Researcher: How does a binder grip a largely helical surface where leucines and phenylalanines lie among lysines and glutamates? It has to cover the greasy parts without stranding the charges. The target is a probable thymidylate kinase, and the binder is a nanobody, with both chains numbered sequentially.

Target: MPKGFFIVFEGIDGSGKTTQSKLFSDFFSKKGKQVIWTKEPTDGDIGSLLSNKYLKEVDLPIVDALLFAADREEHLKKTVIPALSQGKIVISDRYYHSTLAYQQAQGLELKWLLELNKNFIKPDLTIIIDLEPEIAIERIEKDKKRKIEDRKKFEKLEFLKKVRKNFLDLSKVLKDEKIVVINGNKGKEEVFEAILKEIKKILF

Starting nanobody: QVQLVESGGGLVQPGGRLRLSCAASGFTGRLALMQWYRQSPGTERELVAAIIGSGDFTDYGDSVKGRFTISRDNAKTTVYLEMNSLKPEDTATYYCSAYNLKGEYWGRGTQVTVSS

Folding the sequences together gives this model.
């Protein structure tokens, strides 16, 4: 069986991670590789419960962490691991690195979050697209074609600063993983090139 | 309309050298990746060399590592393949390819024959 390759894209909301993950799905497909693009939370029952209810309404960070882990286990068993076993490239838009960054910013202990996620397979490469939260919020506002109220914008900014810091600390926390940080405050083509360089260092 | 035009192929003796060129035109923006592939009769097309962006990253197929060098000009419209210590097994049609976020592009190829 050919060996699969598991790539994870991470970063704060508005960083460009989803755009870049889809560009690389297209790139690998055009190069004749078998590739799947996927995301967390998934569109499955558990992932939909997160997306449609718990992440929107009530600040229950332990519930969030547990539901993300449950969704992640189902995602791995039904989608990611079977594709890797078939020699496919799997590109995931978010993985447990998001739980470590976001739920820690909600006040949960890093040690507990690591324990909760310790048995999930490790990616071959994790790409963190780093962007200043101020710029990320501006991108979100432009994409939604509406301004965020000043009070909500300030609160969101302060939260994203914590999340960004947690993402940037992950290389020290997860020393056994290949984690690269890419400057997201560049043109889309330039960010793509920077990521391609890191991918080629590992796949070749 | 994006066009890639290869040149510099030919007949050369074992141990010899050649320089291939691939001129790109008709594109907008940047060519994020430029590559050389080759194909011999009865074989699959194989990657020979790759160069990313400004040229600060290059990569090579195992069979040509140390003998071939990929580079590009300052205007980033031409990519070169310097082929040294050529062997009969390097005989192939050599193809240039380029990739940008709008698509993948291929040249028509240039023949390299290494023979006594």
């Amino acid at each position: 069986m050919p060996k699969g390759f598991f790539i994870v894209f991470e970063g704060i909301d508005g960083s460009g991670k989803t755009t870049q993950s889809k560009l690389f799905s297209d790139f690998f497909s055009k190069k004749g590789k078998q590739v799947i693009w996927t995301k967390e939370p998934t569109d499955g029952d558990i992932g939909s419960l997160l997306s449609n209810k718990y992440l929107k309404e009530v600040d229950l960070p332990i519930v969030d962490a547990l539901l993300f882990a449950a969704d992640r286990e189902e995602h791995l068993k039904k989608t990611v691991i079977p594709a890797l076993s078939q020699g496919k490239i799997v590109i995931s838009d978010r993985y447990y690195h998001s739980t470590l960054a976001y739920q820690q910013a909600q006040g949960l202990e890093l040690k507990w979050l690591l324990e909760l996620n310790k048995n999930f397979i490790k990616p071959d490469l994790t790409i963190i697209i780093d962007l200043e939260p101020e710029i990320a919020i501006e991108r979100i506002e432009k994409d939604k074609k509406r301004k965020i109220e000043d009070r909500k914008k300030f609160e969101k900014l302060e939260f994203l600063k914590k999340v960004r810091k947690n993402f940037l600390d992950l290389s020290k926390v997860l020393k056994d993983e290949k984690i690269v940080v890419i400057n997201g405050n560049k043109g889309k083509e330039e960010v793509f090139e920077a990521i391609l360089k890191e991918i080629k260092k590992i796949l070749f | 309309q994006v066009q890639l035009v290869e040149s510099g192929g030919g007949l050369v003796q074992p141990g010899g050298r050649l320089r291939l060129s691939c001129a790109a035109s008709g594109f907008t923006g940047r060519l994020a990746l430029m590559q050389w592939y080759r194909q011999s009769p009865g074989t699959e097309r194989e990657l020979v060399a790759a160069i990313i962006g400004s040229g600060d990253f290059t990569d090579y197929g195992d069979s040509v590592k140390g003998r071939f060098t990929i580079s590009r000009d300052n205007a980033k419209t031409t990519v070169y393949l310097e082929m040294n210590s050529l062997k009969p097994e390097d005989t192939a049609t050599y193809y240039c390819s380029a990739y940008n976020l709008k698509g993948e592009y291929w040249g028509r190829g240039t023949q390299v024959t290494v023979s006594s």

Modeller: Every structure and effect on binding here comes from computation, not experiment. Each mutant is built on the best design so far, the template, and compared with it.

Researcher: What does I52V/N100S do?

Modeller: Computed binding goes down sharply. Ile52 in CDR2 lies against target Leu196, Lys197 and Lys200, while Asn100 in CDR3 has no stable contact. Valine may leave a gap, but the mutant has no reliable pose, and either replacement could be responsible.

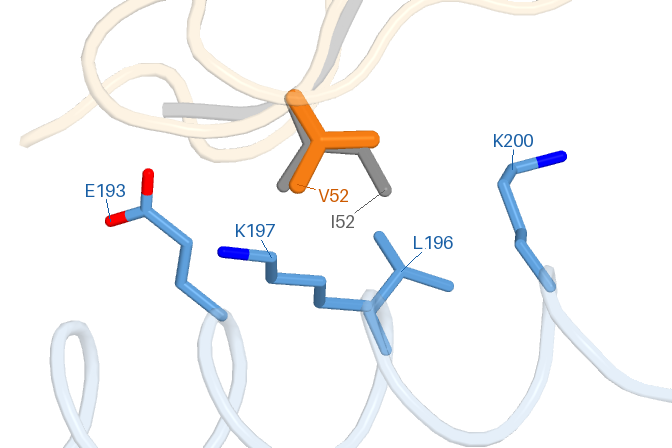
I52V near target Leu196, Lys197 and Lys200, with the old side chain gray, the new one orange and target residues blue. Dashes in these pictures mark polar contacts in a single prediction; the description keeps to bonds found in a majority of the models.

Researcher: And I52Y alone?

Modeller: It is a much poorer predicted binder, again without a dependable pose. An aromatic ring probably fits badly where isoleucine meets the target's leucine and lysine stems.

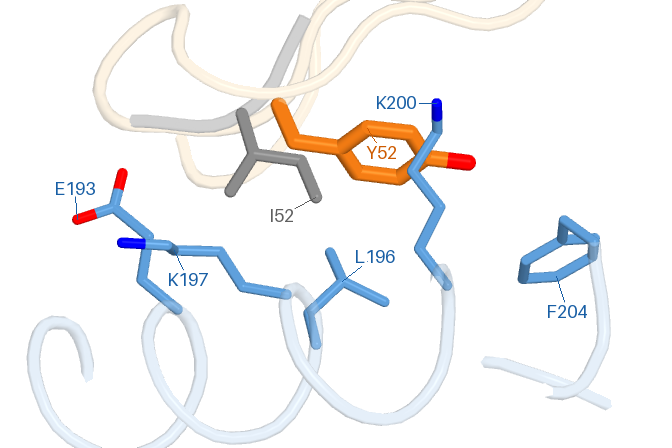
I52Y beside target Leu196, Lys197 and Lys200.

Researcher: What about A32P/Y99V/N100T?

Modeller: The predicted effect is strongly negative. In the template, Ala32 in CDR1 touches target Phe192 and Glu193, and Tyr99 in CDR3 meets target Phe27 and Phe192. Proline restricts the backbone and valine removes a ring, but with the mutant's placement uncertain, no single cause emerges.

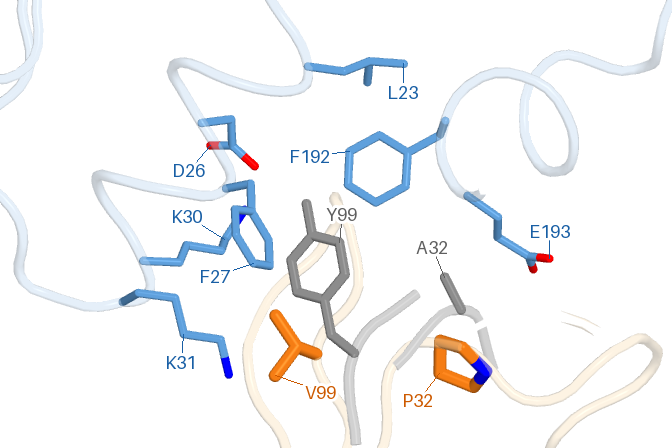
Y99V and A32P overlaid on the template's pose, near target Phe27, Phe192 and Glu193.

Researcher: How does R30L/F57Y fare?

Modeller: It is expected to reduce affinity greatly. Leucine cannot keep the salt bridge from CDR1's Arg30 to target Glu193, and tyrosine adds a hydroxyl where CDR2's Phe57 rests on target Lys197, Lys200 and Lys201. Either might matter, and no trustworthy pose results.

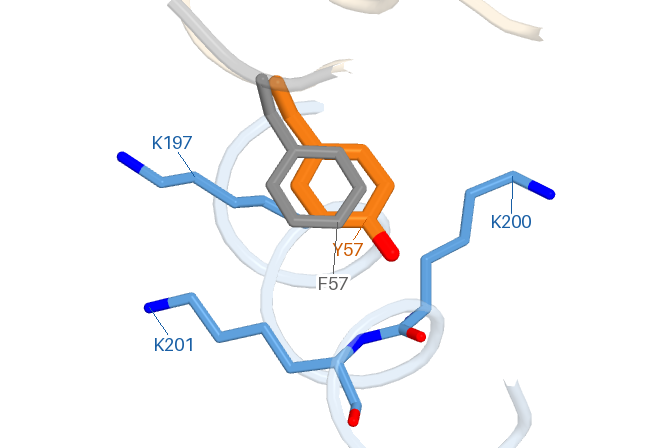
F57Y overlaid on the template's pose, beside target Lys197, Lys200 and Lys201.

Researcher: What happens with A50L?

Modeller: Computed binding goes up, and this becomes the template. Ala50 in CDR2 only grazes target Lys200, whereas leucine reaches both Lys200 and Phe204. Binder Leu47 and Asp59 also gain contact with that phenylalanine. The longer side chain probably fills unused space.

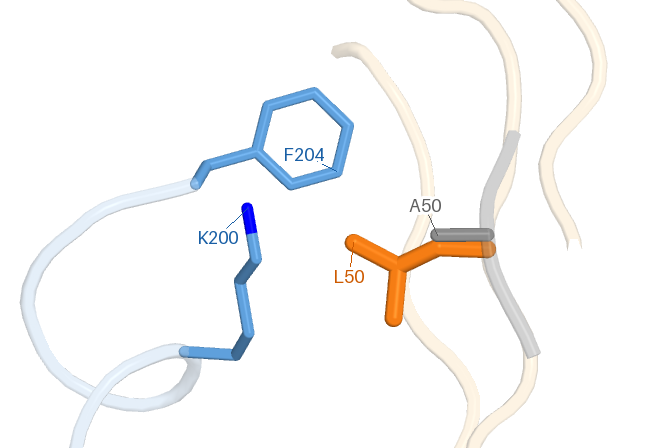
A50L with target Lys200 and Phe204.

Researcher: And E104Y?

Modeller: The predicted effect is negative. Glu104 in CDR3 forms a salt bridge with target Lys31. Tyrosine hydrogen-bonds there instead and adds contact with target Phe27 and Lys30, but binder Gln35 loses its bond to Lys31, and binder Leu101 leaves target Leu23. Charge pairing seems worth more here than added surface.

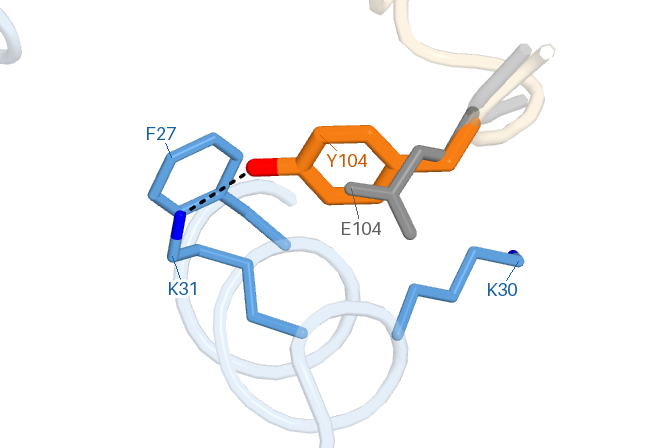
E104Y with target Phe27, Lys30 and Lys31.

Researcher: What comes of I52L/G53S?

Modeller: A far poorer predicted binder. Ser53 in CDR2 gains a hydrogen bond to target Glu193, which glycine only brushes, but Leu52 loses target Lys200. Isoleucine's branching or glycine's backbone freedom may be needed.

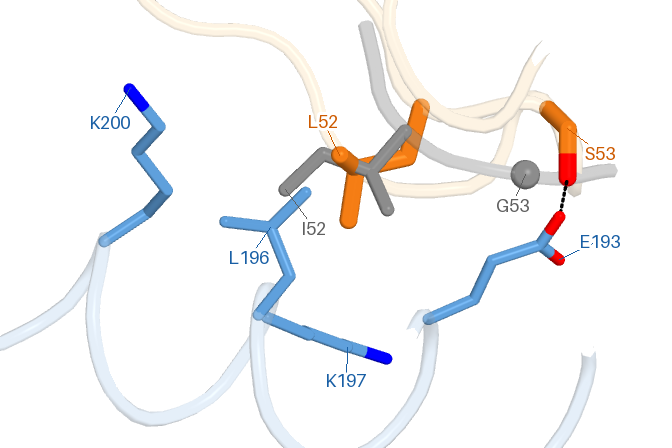
I52L and G53S near target Glu193, Leu196, Lys197 and Lys200.

Researcher: What does Y99F do?

Modeller: It is expected to reduce affinity. The ring still meets target Phe27 and Phe192 but loses the contact with target Lys30 that tyrosine makes in this template. The hydroxyl may suit the polar edge of this aromatic patch.

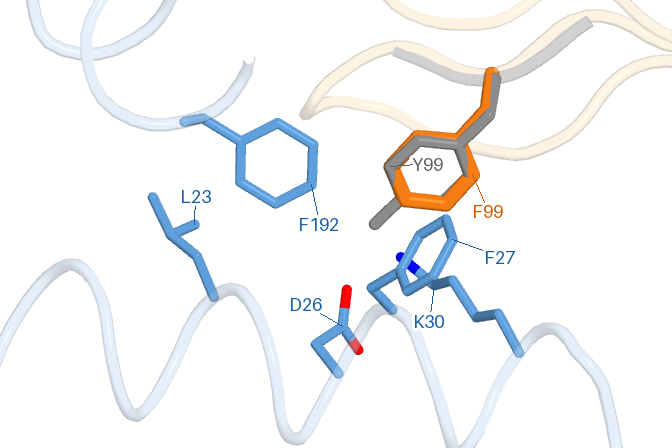
Y99F among target Phe27, Lys30 and Phe192.

Researcher: And L101T?

Modeller: Computed binding falls steeply. Threonine keeps this CDR3 position's contacts with target Leu23, Lys188, Glu189 and Phe192, and even adds hydrogen bonds to Glu189. However, binder Leu50, Phe57 and Glu104 each lose some packing. The polar bonds apparently cannot replace leucine's nonpolar bulk.

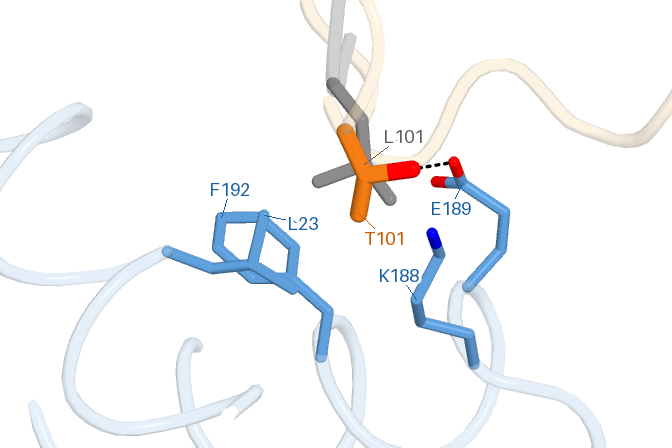
L101T with target Leu23, Lys188, Glu189 and Phe192.

Researcher: How about A32L/D59A/E104D?

Modeller: It is a better predicted binder, and all three replacements enter the template. Leu32 keeps target Phe192 and touches Glu189 in place of Glu193, which binder Ile52 now contacts. Ala59 in CDR2 still meets target Phe204, and Asp104 preserves the bridge to target Lys31. Fuller packing or removing a charge beside a ring could help, but neither is isolated.

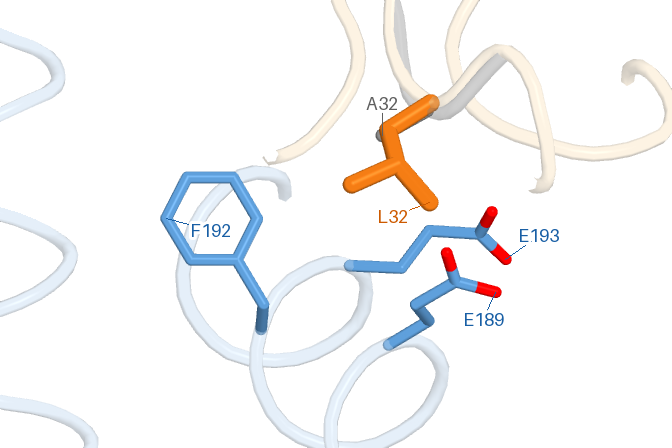
A32L beside target Glu189, Phe192 and Glu193.

Researcher: What about R30K/L50I/I52W?

Modeller: The predicted effect is strongly negative. The binder's new Lys30 hardly reaches target Glu189 and lacks arginine's bridge to Glu193. Ile50 trades target Lys200 for Leu203, while Trp52 loses target Glu193. Keeping a positive charge does not guarantee the salt bridge, though any of the three may contribute.

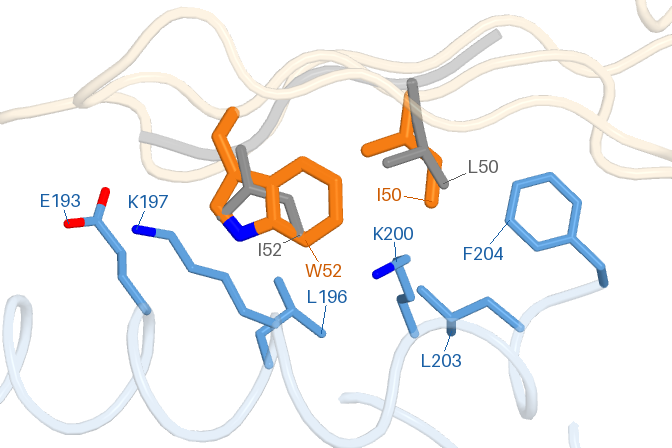
I52W and L50I near target Leu196, Lys200, Leu203 and Phe204.

Researcher: And L50H/L101N?

Modeller: Computed binding goes far down, with no credible pose. Both leucines cover hydrophobic surface, Leu50 at target Phe204 and Leu101 at target Leu23 and Phe192. The result echoes L101T, although histidine may share the blame.

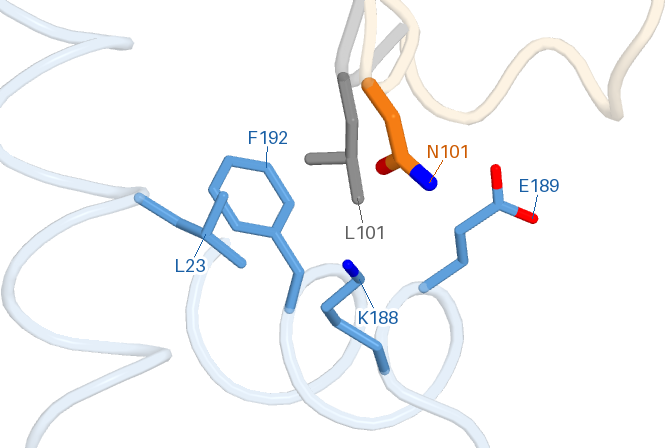
L101N overlaid on the template's pose, near target Leu23, Glu189 and Phe192.

Researcher: What does D56Y/F57W/A59W give?

Modeller: A much poorer predicted binder. In CDR2, Tyr56 loses aspartate's faint contact with target Lys197, Trp57 meets the same three lysines, and Trp59 stays on target Phe204. The larger rings find no new partners, though the contacts do not explain so large a drop.

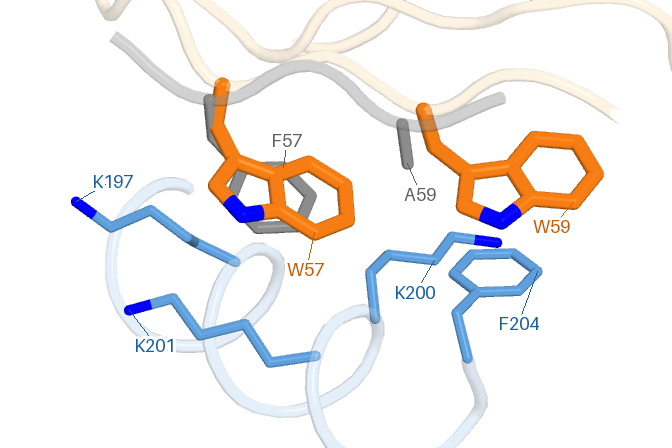
F57W and A59W with target Lys197, Lys200, Lys201 and Phe204.

Researcher: How does R30N/G103E fare?

Modeller: It is expected to reduce affinity. Asn30 hydrogen-bonds to target Glu189 but gives up the bridge to Glu193. Glu103 in CDR3 finds no steady partner, where glycine skims target Lys30. The lost ion pair is a plausible cause, though not an isolated one.

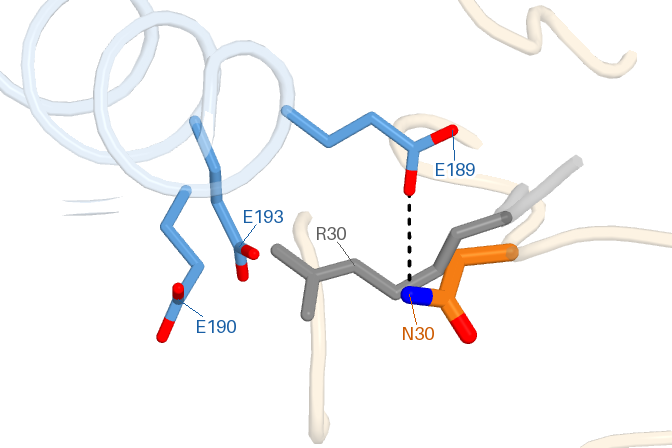
R30N near target Glu189, Glu190 and Glu193.

Researcher: And L50N?

Modeller: Computed binding is about unchanged, so the template keeps leucine. Asparagine loses target Phe204 but still lies against Lys200 and adds a hydrogen bond to it. That polar contact seems to offset the lost packing.

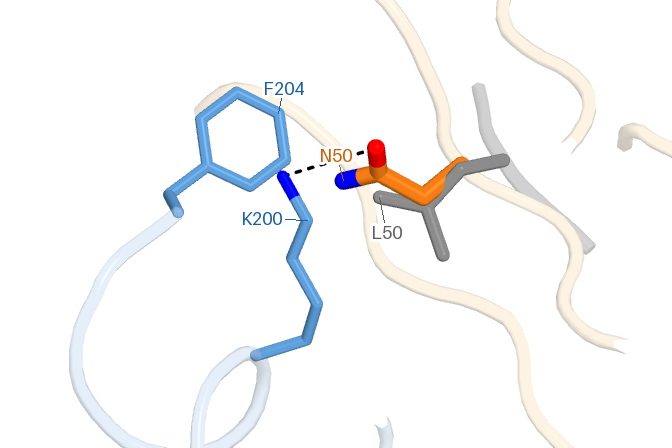
L50N with target Lys200 and Phe204.

Researcher: What happens with L32I/Y99L?

Modeller: The predicted effect is large and negative. Ile32 exchanges target Glu189 for Glu193, and Leu99 keeps target Phe27 but loses Phe192. Binder Asp56 also ends up near the like-charged target Glu193. Lost aromatic packing and repulsion may both count.

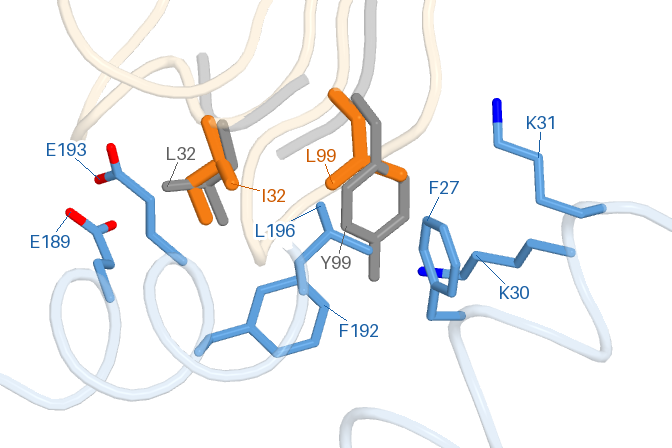
L32I and Y99L near target Phe27, Glu189, Phe192 and Glu193.

Researcher: What about L33Q?

Modeller: Computed binding drops sharply. Leu33 in CDR1 sits against target Phe27 and Leu196, whereas glutamine only grazes Leu196 and Lys200. A polar amide probably covers this greasy spot poorly.

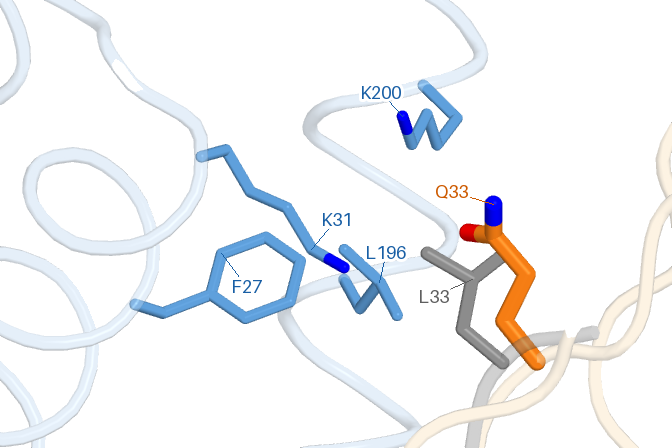
L33Q with target Phe27, Leu196 and Lys200.

Researcher: And L31I/F57E?

Modeller: It is expected to enhance affinity and becomes the template. Glu57 loses target Lys201 but stays against Lys197 and Lys200, forming a salt bridge with the latter. Ile31 in CDR1 just brushes target Glu193, where leucine has no stable contact, and binder Arg30, Leu32 and Leu47 gain packing. An acid among lysines is an appealing explanation, but Ile31 could also help by adjusting its loop.

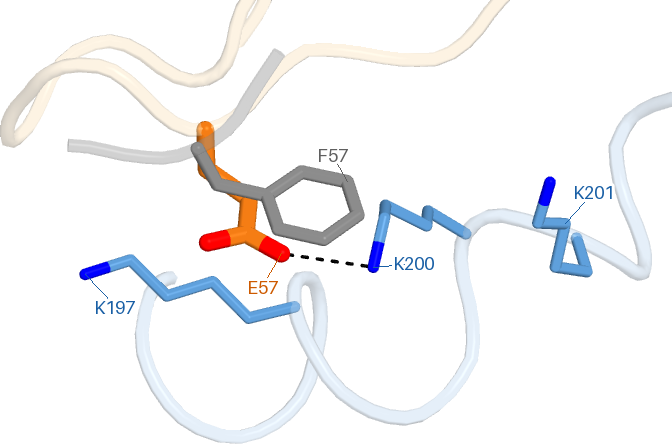
F57E beside target Lys197, Lys200 and Lys201.

Researcher: Which design is best overall?

Modeller: The one carrying L31I/A32L/A50L/F57E/D59A/E104D. It is a far better predicted binder than the start, with a confidently modelled interface.

Final nanobody: QVQLVESGGGLVQPGGRLRLSCAASGFTGRILLMQWYRQSPGTERELVALIIGSGDETAYGDSVKGRFTISRDNAKTTVYLEMNSLKPEDTATYYCSAYNLKGDYWGRGTQVTVSS

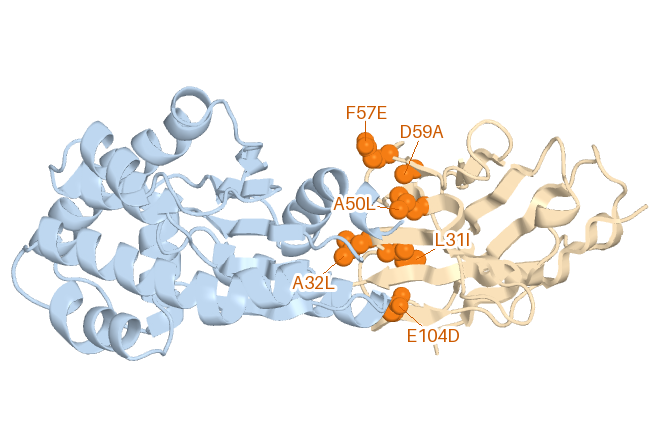
The final complex, with the target pale blue, the binder pale orange and side chains that differ from the start as orange spheres.

Researcher: So what does this target want from a binder?

Modeller: The predictions favor a nonpolar center, with binder Leu32, Leu33, Ile52, Tyr99 and Leu101 covering target Leu23, Phe27, Phe192 and Leu196. Around it they favor complementary charges: binder Arg30 against target Glu193, Glu57 against target Lys200, and an acid at 104 against target Lys31. The support for Leu32, Arg30 and Glu57 comes only from combined replacements. Binder position 50 seems to need enough reach to engage target Lys200, with leucine or asparagine both serving.

They disfavor polar replacements at 33 and 101, removing Tyr99's hydroxyl, trading the acid at 104 for tyrosine, and crowding CDR2 with large rings. Every mutant that replaces Ile52 is a much poorer predicted binder. Above all, they favor preserving the fit of the hydrophobic center, where an added hydrogen bond does not appear to repay lost packing.